The target is an ArnR1-like winged helix-turn-helix domain-containing protein from Methanothrix.

Target sequence: MRARRSKDQIIVEILNICEKGENLTNIVYRSSISFASIKAYLAVLMKNDLLIYQDGSPRIYKTTPKGLAMRDRLEGLHKLMEGLKI

Starting minibinder sequence: SEFEEFLEALDELYELAKDELSPKDAEQLKDYYEIIKNGMPPDSEEMIMFKKVMRYILKNPEQFSAEDIQALILLMAVSVEMQ

A model of the two together, with the target as the first chain:
């Protein structure tokens, strides 16, 4: 069992996993997050244009350019949040 | 209360960023802001941390872009929606 991840860490992981496109089953496997939670995160990320669903062969989720920029900003915020906990 | 202080910081942060973003990003920022104001409060540990981060940004505005503020407000909206 892994240490509990904060929501910003989970979002960054999903955006990384989907950078070159990834299918739902592998997103669940690679993130080690429940199927229900993954679907909730994916929905929010797509609503905000950070991730796009490509309904093709294969069906994939791919991080948008906006999503890559947001990933970088969330990484910076994580460092700030970690520093302020002390 | 902690929630009242959290919302005060959120209001100030929103006002700082809303006019510095593209029209599409400003619309999304407003949507995130409304989600937070109308939703259930984040859990107490998250709320305290978010308030500290918001206050740090407000004290050091030159170190942060409007897009950095957008990222924080999005994260808070996600926390409200998923709890």
């Amino acid at each position: 069992m892994r240490a509990r991840r904060s929501k910003d860490q989970i979002i960054v992981e999903i955006l990384n996993i989907c950078e070159k496109g990834e299918n739902l089953t592998n997103i669940v496997y690679r993130s080690s997050i429940s199927f229900a939670s993954i679907k909730a995160y994916l929905a929010v990320l797509m609503k905000n244009d950070l991730l796009i669903y490509q309904d093709g062969s294969p069906r994939i989720y791919k991080t948008t350019p906006k999503g890559l920029a947001m990933r970088d900003r969330l990484e910076g915020l994580h460092k700030l949040m970690e520093g302020l906990k002390i | 209360s902690e929630f009242e202080e959290f919302l005060e910081a959120l209001d100030e942060l929103y006002e700082l960023a809303k006019d510095e973003l593209s029209p599409k990003d400003a619309e999304q920022l407003k949507d995130y802001y409304e989600i937070i104001k109308n939703g259930m409060p984040p859990d107490s540990e998250e709320m305290i941390m978010f308030k500290k981060v918001m206050r740090y940004i407000l004290k050091n505005p030159e170190q942060f872009s409007a897009e950095d503020i957008q990222a924080l407000i999005l994260l808070m909206a996600v926390s409200v929606e998923m709890q």

All structures and binding effects here are computed predictions, not experimental measurements.

The first design combines Ser65Gln, Leu74Gly and Glu81Ile. In the starting binder, Ser65 hydrogen-bonds to target Arg73, while on helix 4 Leu74 rests against target Met70 and Glu81 pairs with target Lys47. The prediction is that these mutations greatly weaken binding. Gln65 only grazes the arginine, Gly74 loses contact, and Ile81 trades the salt bridge for packing against target Val44. Lost polar bonds and a helix-destabilizing glycine may both contribute. The starting binder remains the running best.

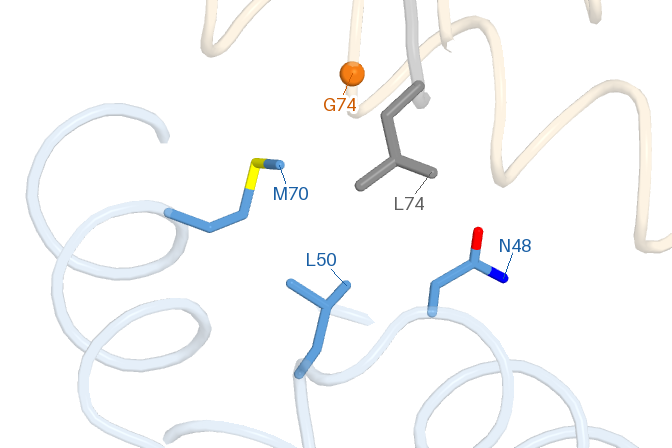
Leu74Gly near target Asn48, Leu50 and Met70, with the old side chain gray, the new orange and target residues blue. Each close-up shows one of several predicted models, with close polar atoms joined by dashes; the description keeps to bonds found in a majority of the models.

Consider Tyr56Leu and Leu75Met. On binder helix 3, Tyr56 covers target Leu80 and Leu84; on helix 4, Leu75 meets target Lys7, Asp8 and Met81. Relative to the running best, predicted affinity is lowered. Leu56 keeps its partners, but Met75 shifts to target Asp8, Ile11 and Leu74. Hydrophobic character alone seems insufficient when shape changes.

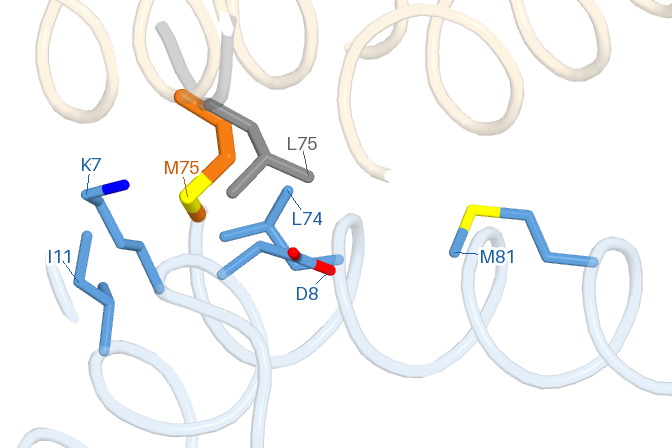
Leu75Met among target Lys7, Asp8, Ile11, Leu74 and Met81.

Phe64Met replaces a binder loop residue lying against target Leu80, and Leu74Val shortens the side chain beside target Met70. This variant is modelled as a severely compromised binder. Val74 still reaches the methionine, but Met64 makes no stable contact, suggesting that the aromatic ring helps seat the loop.

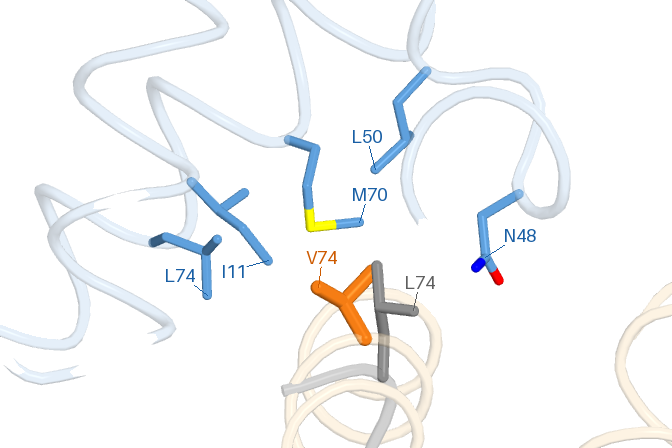
Leu74Val near target Asn48, Leu50 and Met70.

Glu67Asp and Leu74Thr alter helix 4 residues that touch target Arg73 and Met70, respectively. Following these mutations, the binder is expected to bind less tightly. These contacts persist, and Asp67 adds a salt bridge to the arginine, but binder Val53 loses target Leu80 and Leu84. The lost hydrophobic packing may outweigh the new charge pair.

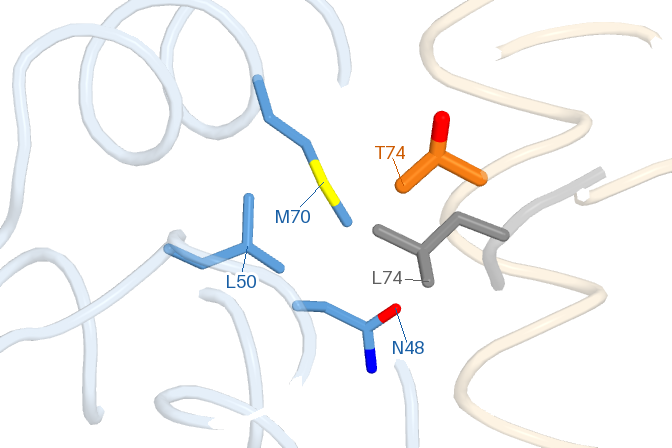
Leu74Thr beside target Asn48, Leu50 and Met70.

The next design pairs Gln28Thr with Val78Trp. Gln28, on binder helix 2, hydrogen-bonds to target Asp49 and Lys66; Val78, on helix 4, contacts target Ile11 and Val44. The prediction is that binding stays about the same. Thr28 disengages, while Trp78 extends the valine's contacts to target Leu50. Either the hydrogen bonds matter little or the larger ring compensates. Neither mutation is kept.

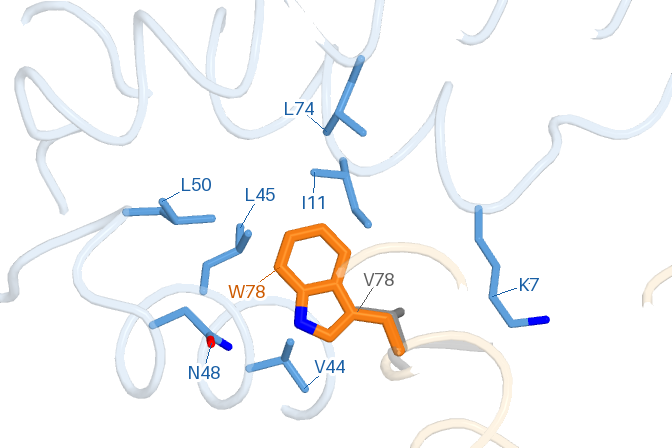
Val78Trp among target Ile11, Val44 and Leu50.

Consider Lys24Arg and Gln28His, both on helix 2. Binder Lys24 forms a salt bridge with target Asp49, one of the glutamine's hydrogen-bond partners. Predicted affinity is raised, and this design becomes the running best. Arg24 preserves the bridge, while His28 gives up the hydrogen bonds to lie against target Lys47. Arginine's broad charged group or histidine's flat ring could supply the gain; their effects are not separated.

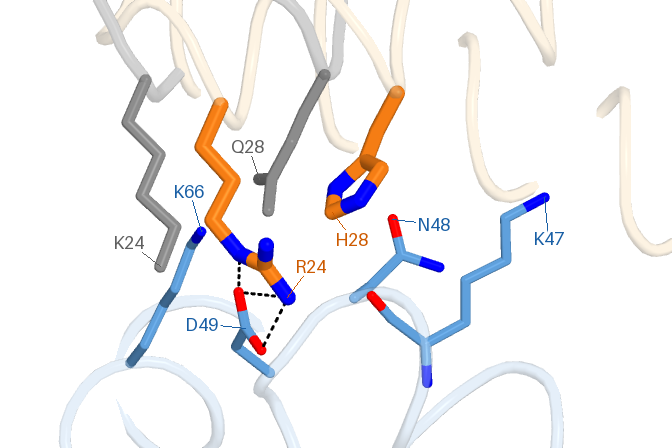
Gln28His and Lys24Arg with target Lys47, Asn48, Asp49 and Lys66.

Arg24Tyr, Asp68Glu and Met82Val come next. Binder Arg24 and Asp68 form salt bridges with target Asp49 and Arg73, respectively, and Met82, just beyond helix 4, touches target Ala40 and Tyr41. The variant is predicted to be a poorer binder. Tyr24 makes only glancing contacts, Glu68 disengages, and Val82 meets target Lys7 and Tyr41. The broken salt bridges are a likely cost: even a conserved charge needs suitable reach.

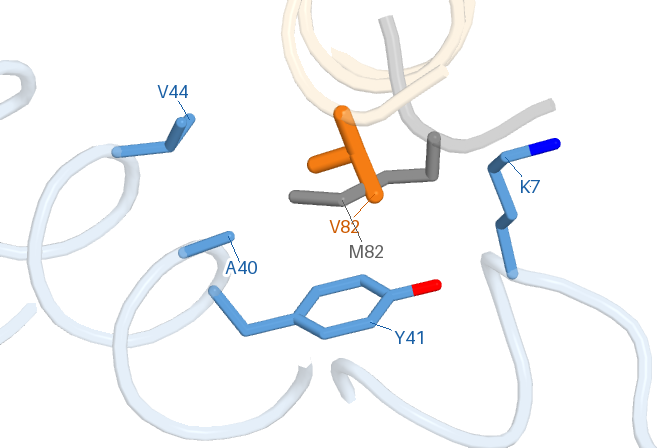
Met82Val near target Lys7, Ala40, Tyr41 and Val44.

Phe50Met and Tyr56Phe modify binder helix 3, where Phe50 brushes target Met81 and Tyr56 lies against target Leu80. Following these mutations, the binder is expected to hold the target less tightly. Met50 remains peripheral, and Phe56 contacts target Leu80 and Leu84. These contacts do not explain the decline.

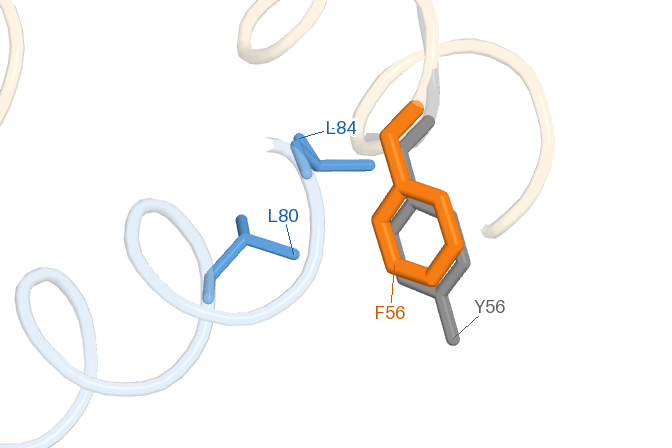
Tyr56Phe beside target Leu80 and Leu84.

Another design combines Arg24Tyr, Met49Ala and Leu72Phe. Binder Arg24 pairs with target Asp49, Met49 on helix 3 meets target Leu84 and Lys85, and Leu72 on helix 4 touches target Leu77. The prediction is that binding weakens sharply. Tyr24 cannot form the salt bridge, Ala49 touches target Ile86 instead, and Phe72 keeps its partner. Losing both a charge pair and a long nonpolar side chain plausibly explains the drop.

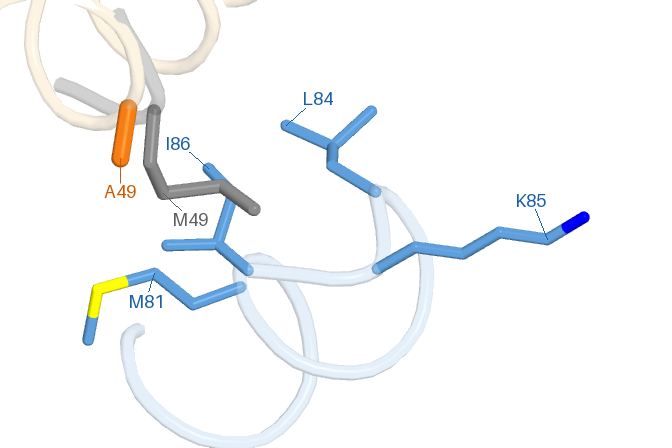
Met49Ala with target Met81, Leu84, Lys85 and Ile86.

Consider Lys52Ile, Val78Trp and Met82Glu. In the running best, Lys52 grazes target Leu84, Val78 contacts target Lys7, Ile11 and Tyr41, and Met82 covers target Ala40 and Tyr41. Predicted affinity is greatly lowered. Ile52 settles against the leucine, Trp78 adds target Val44, and Glu82 turns to a salt bridge with target Lys7. Binder Val53 and Leu75 also lose hydrophobic contacts. Since tryptophan is tolerated in an earlier combination, the charge at position 82 is a reasonable, though unproven, suspect.

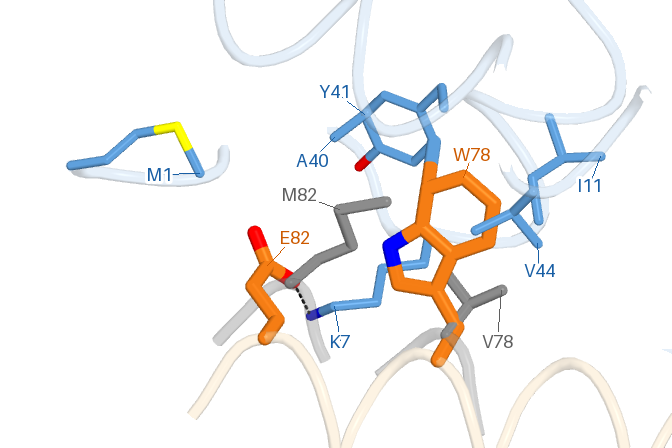
Val78Trp and Met82Glu among target Lys7, Ile11, Ala40, Tyr41 and Val44.

Lys52Ile now accompanies Leu75Lys and Ser79Gln. Binder Lys52 skims target Leu84, Leu75 meets target Lys7, Asp8 and Met81, and Ser79 also touches that lysine. This variant is modelled as a compromised binder. Ile52 gains packing and Lys75 bridges to target Asp8, but Gln79 makes little contact and binder Glu46 loses its salt bridge to target Lys7. A positive charge so near that lysine may be unfavorable.

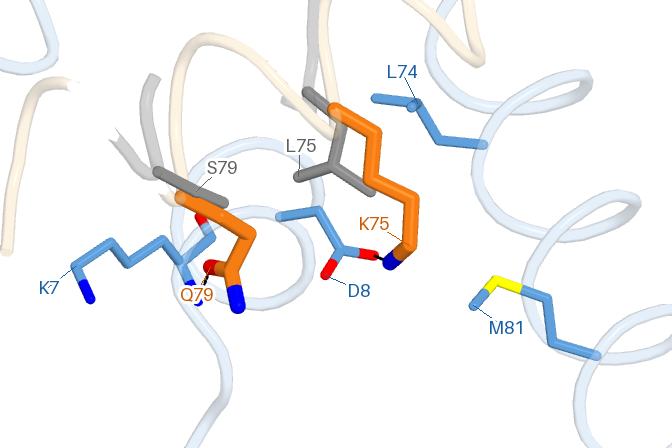
Leu75Lys and Ser79Gln near target Lys7, Asp8 and Met81.

Val78Pro and Met82Ser change the binder residues that together cover target Lys7, Ile11, Ala40 and Tyr41. Following these mutations, the binder is expected to bind far less tightly. No reliable bound arrangement emerges, so new contacts cannot be assigned. Proline probably distorts helix 4, while serine removes nonpolar surface.

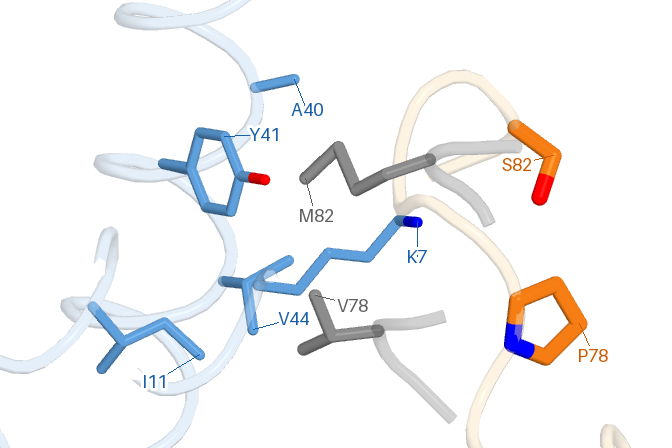
Val78Pro and Met82Ser, overlaid on the earlier design's pose, near target Lys7, Ile11, Ala40 and Tyr41.

His28Gln and Glu67Trp replace binder residues lying against target Lys47 and Arg73, respectively. The prediction is that this pair weakens binding. Gln28 recovers its hydrogen bonds to target Asp49 and Lys66, Trp67 stays on the arginine, and binder Met82 loses target Ala40. This fits a preference for histidine at position 28, but removing a negative charge beside the arginine could equally be responsible.

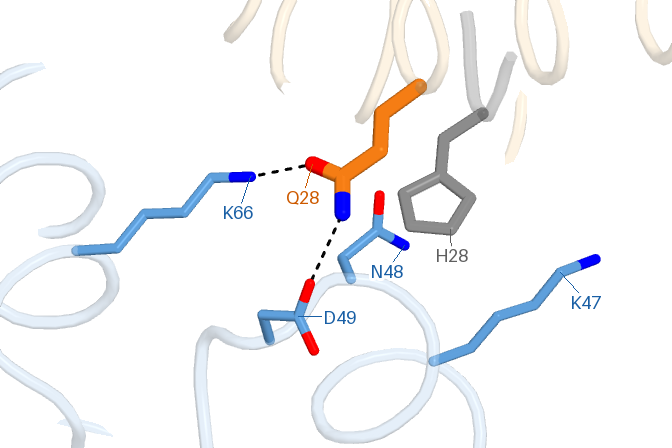
His28Gln with target Lys47, Asn48, Asp49 and Lys66.

Consider Glu46Asp, Ile57Met and Phe64Tyr. On binder helix 3, Glu46 pairs with target Lys7 and Ile57 has no persistent target contact; in the loop, Phe64 meets target Leu80. Predicted affinity is raised, and all three mutations enter the running best. Asp46 loses the salt bridge, while Met57 and Tyr64 only brush target Leu77 and Leu80, respectively. The contacts do not explain the gain, which might arise within the binder's own fold.

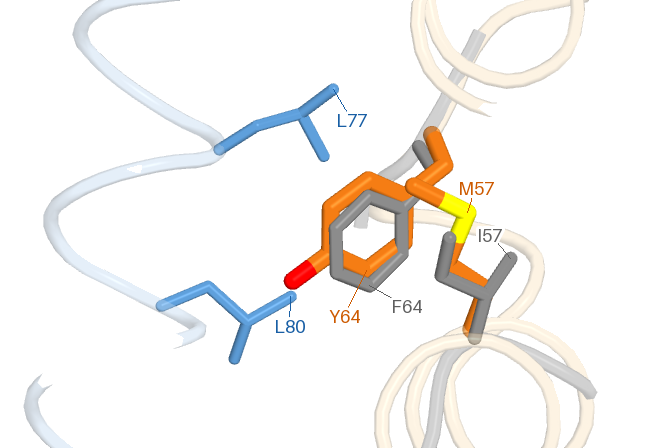
Phe64Tyr and Ile57Met beside target Leu77 and Leu80.

Next come Val53Thr, Leu75Arg and Met82Phe. Binder Val53 touches target Met81 and Leu84, Leu75 meets target Lys7, Asp8 and Met81, and Met82 covers target Ala40 and Tyr41. The variant is predicted to be a weaker binder. Thr53 shifts toward target Leu80, Arg75 bridges to target Asp8, and Phe82 adds target Lys7 and Val44. The cost of burying polar groups at positions 53 and 75 may exceed the value of these contacts.

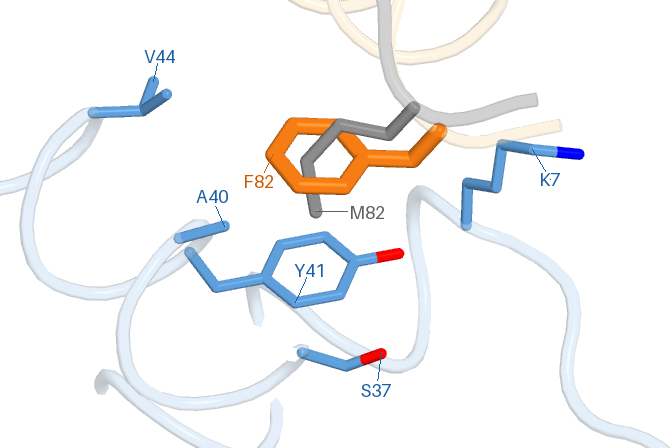
Met82Phe among target Lys7, Ala40, Tyr41 and Val44.

Leu75Lys is then paired with Ser79Gly. Binder Leu75 again starts against target Lys7, Asp8 and Met81, while Ser79 just reaches the lysine. Following these mutations, the binder is expected to bind much less tightly. Lys75 forms a salt bridge with target Asp8, Gly79 remains marginal, and binder Met49 loses target Leu84. A charge pair again seems a poor substitute for leucine, and glycine may loosen the helix.

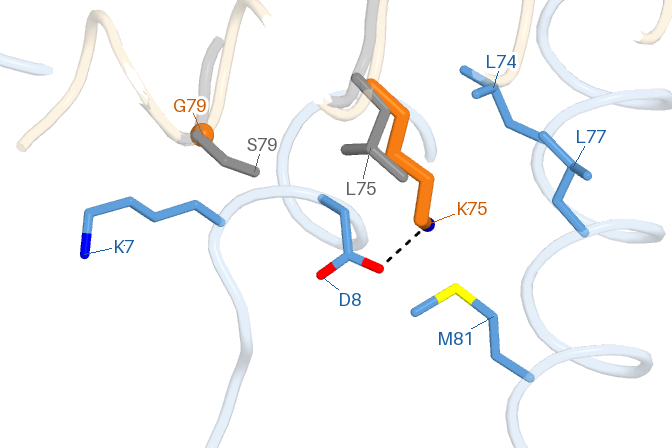
Leu75Lys and Ser79Gly near target Lys7, Asp8 and Met81.

Tyr56His and Leu74Phe alter binder residues on helices 3 and 4. The tyrosine covers target Leu80 and Leu84; the leucine lightly contacts target Val44, Asn48, Leu50 and Met70. The prediction is that these mutations weaken binding. His56 keeps its partners and Phe74 presses against target Asn48, Leu50 and Met70, but binder His28 and Met49 lose packing. Histidine may be too polar for the target leucines, or the bulkier phenylalanine may shift the interface.

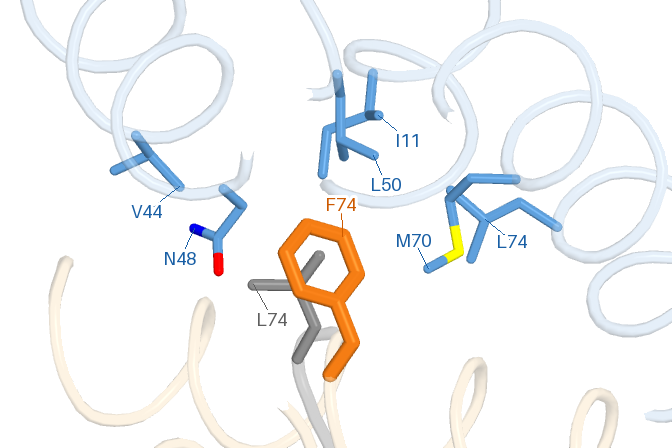
Leu74Phe among target Val44, Asn48, Leu50 and Met70.

The best design overall carries Lys24Arg, Gln28His, Glu46Asp, Ile57Met and Phe64Tyr. It is predicted to bind far better than the starting binder, with a confidently modelled interface.

Final sequence: SEFEEFLEALDELYELAKDELSPRDAEHLKDYYEIIKNGMPPDSEDMIMFKKVMRYMLKNPEQYSAEDIQALILLMAVSVEMQ

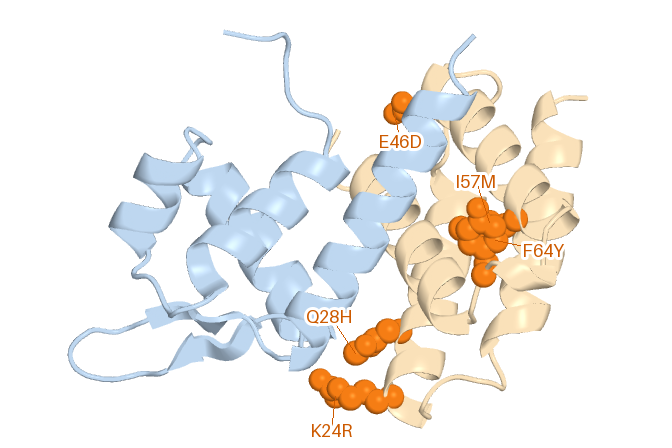
The final complex, with the target pale blue, the binder pale orange and side chains that differ from the start as orange spheres.

The predictions favor a hydrophobic center on binder helices 3 and 4. Met49, Val53 and Tyr56 cover the target surface around Leu80, Met81 and Leu84, while binder Ala71 and Leu72 meet target Met70 and Leu77. They also favor leucine at binder position 75, a nonpolar residue at 78 against target Ile11, and methionine at 82 against target Ala40 and Tyr41.

Around this center, the favored binder pairs Arg24 with target Asp49, Asp25 with target Lys66, Tyr32 with target Asn48, and Ser65 and Asp68 with target Arg73. It places His28 against target Lys47 and keeps an aromatic ring at position 64.

The predictions disfavor glycine or proline within helix 4, charges at binder positions 75 and 82, and loss of the salt bridge at position 24; no design replacing binder Leu74 improves predicted binding either. Because the mutations come in groups, each preference is an inference, but added contacts repeatedly fail to raise predicted affinity when existing hydrophobic packing is disturbed.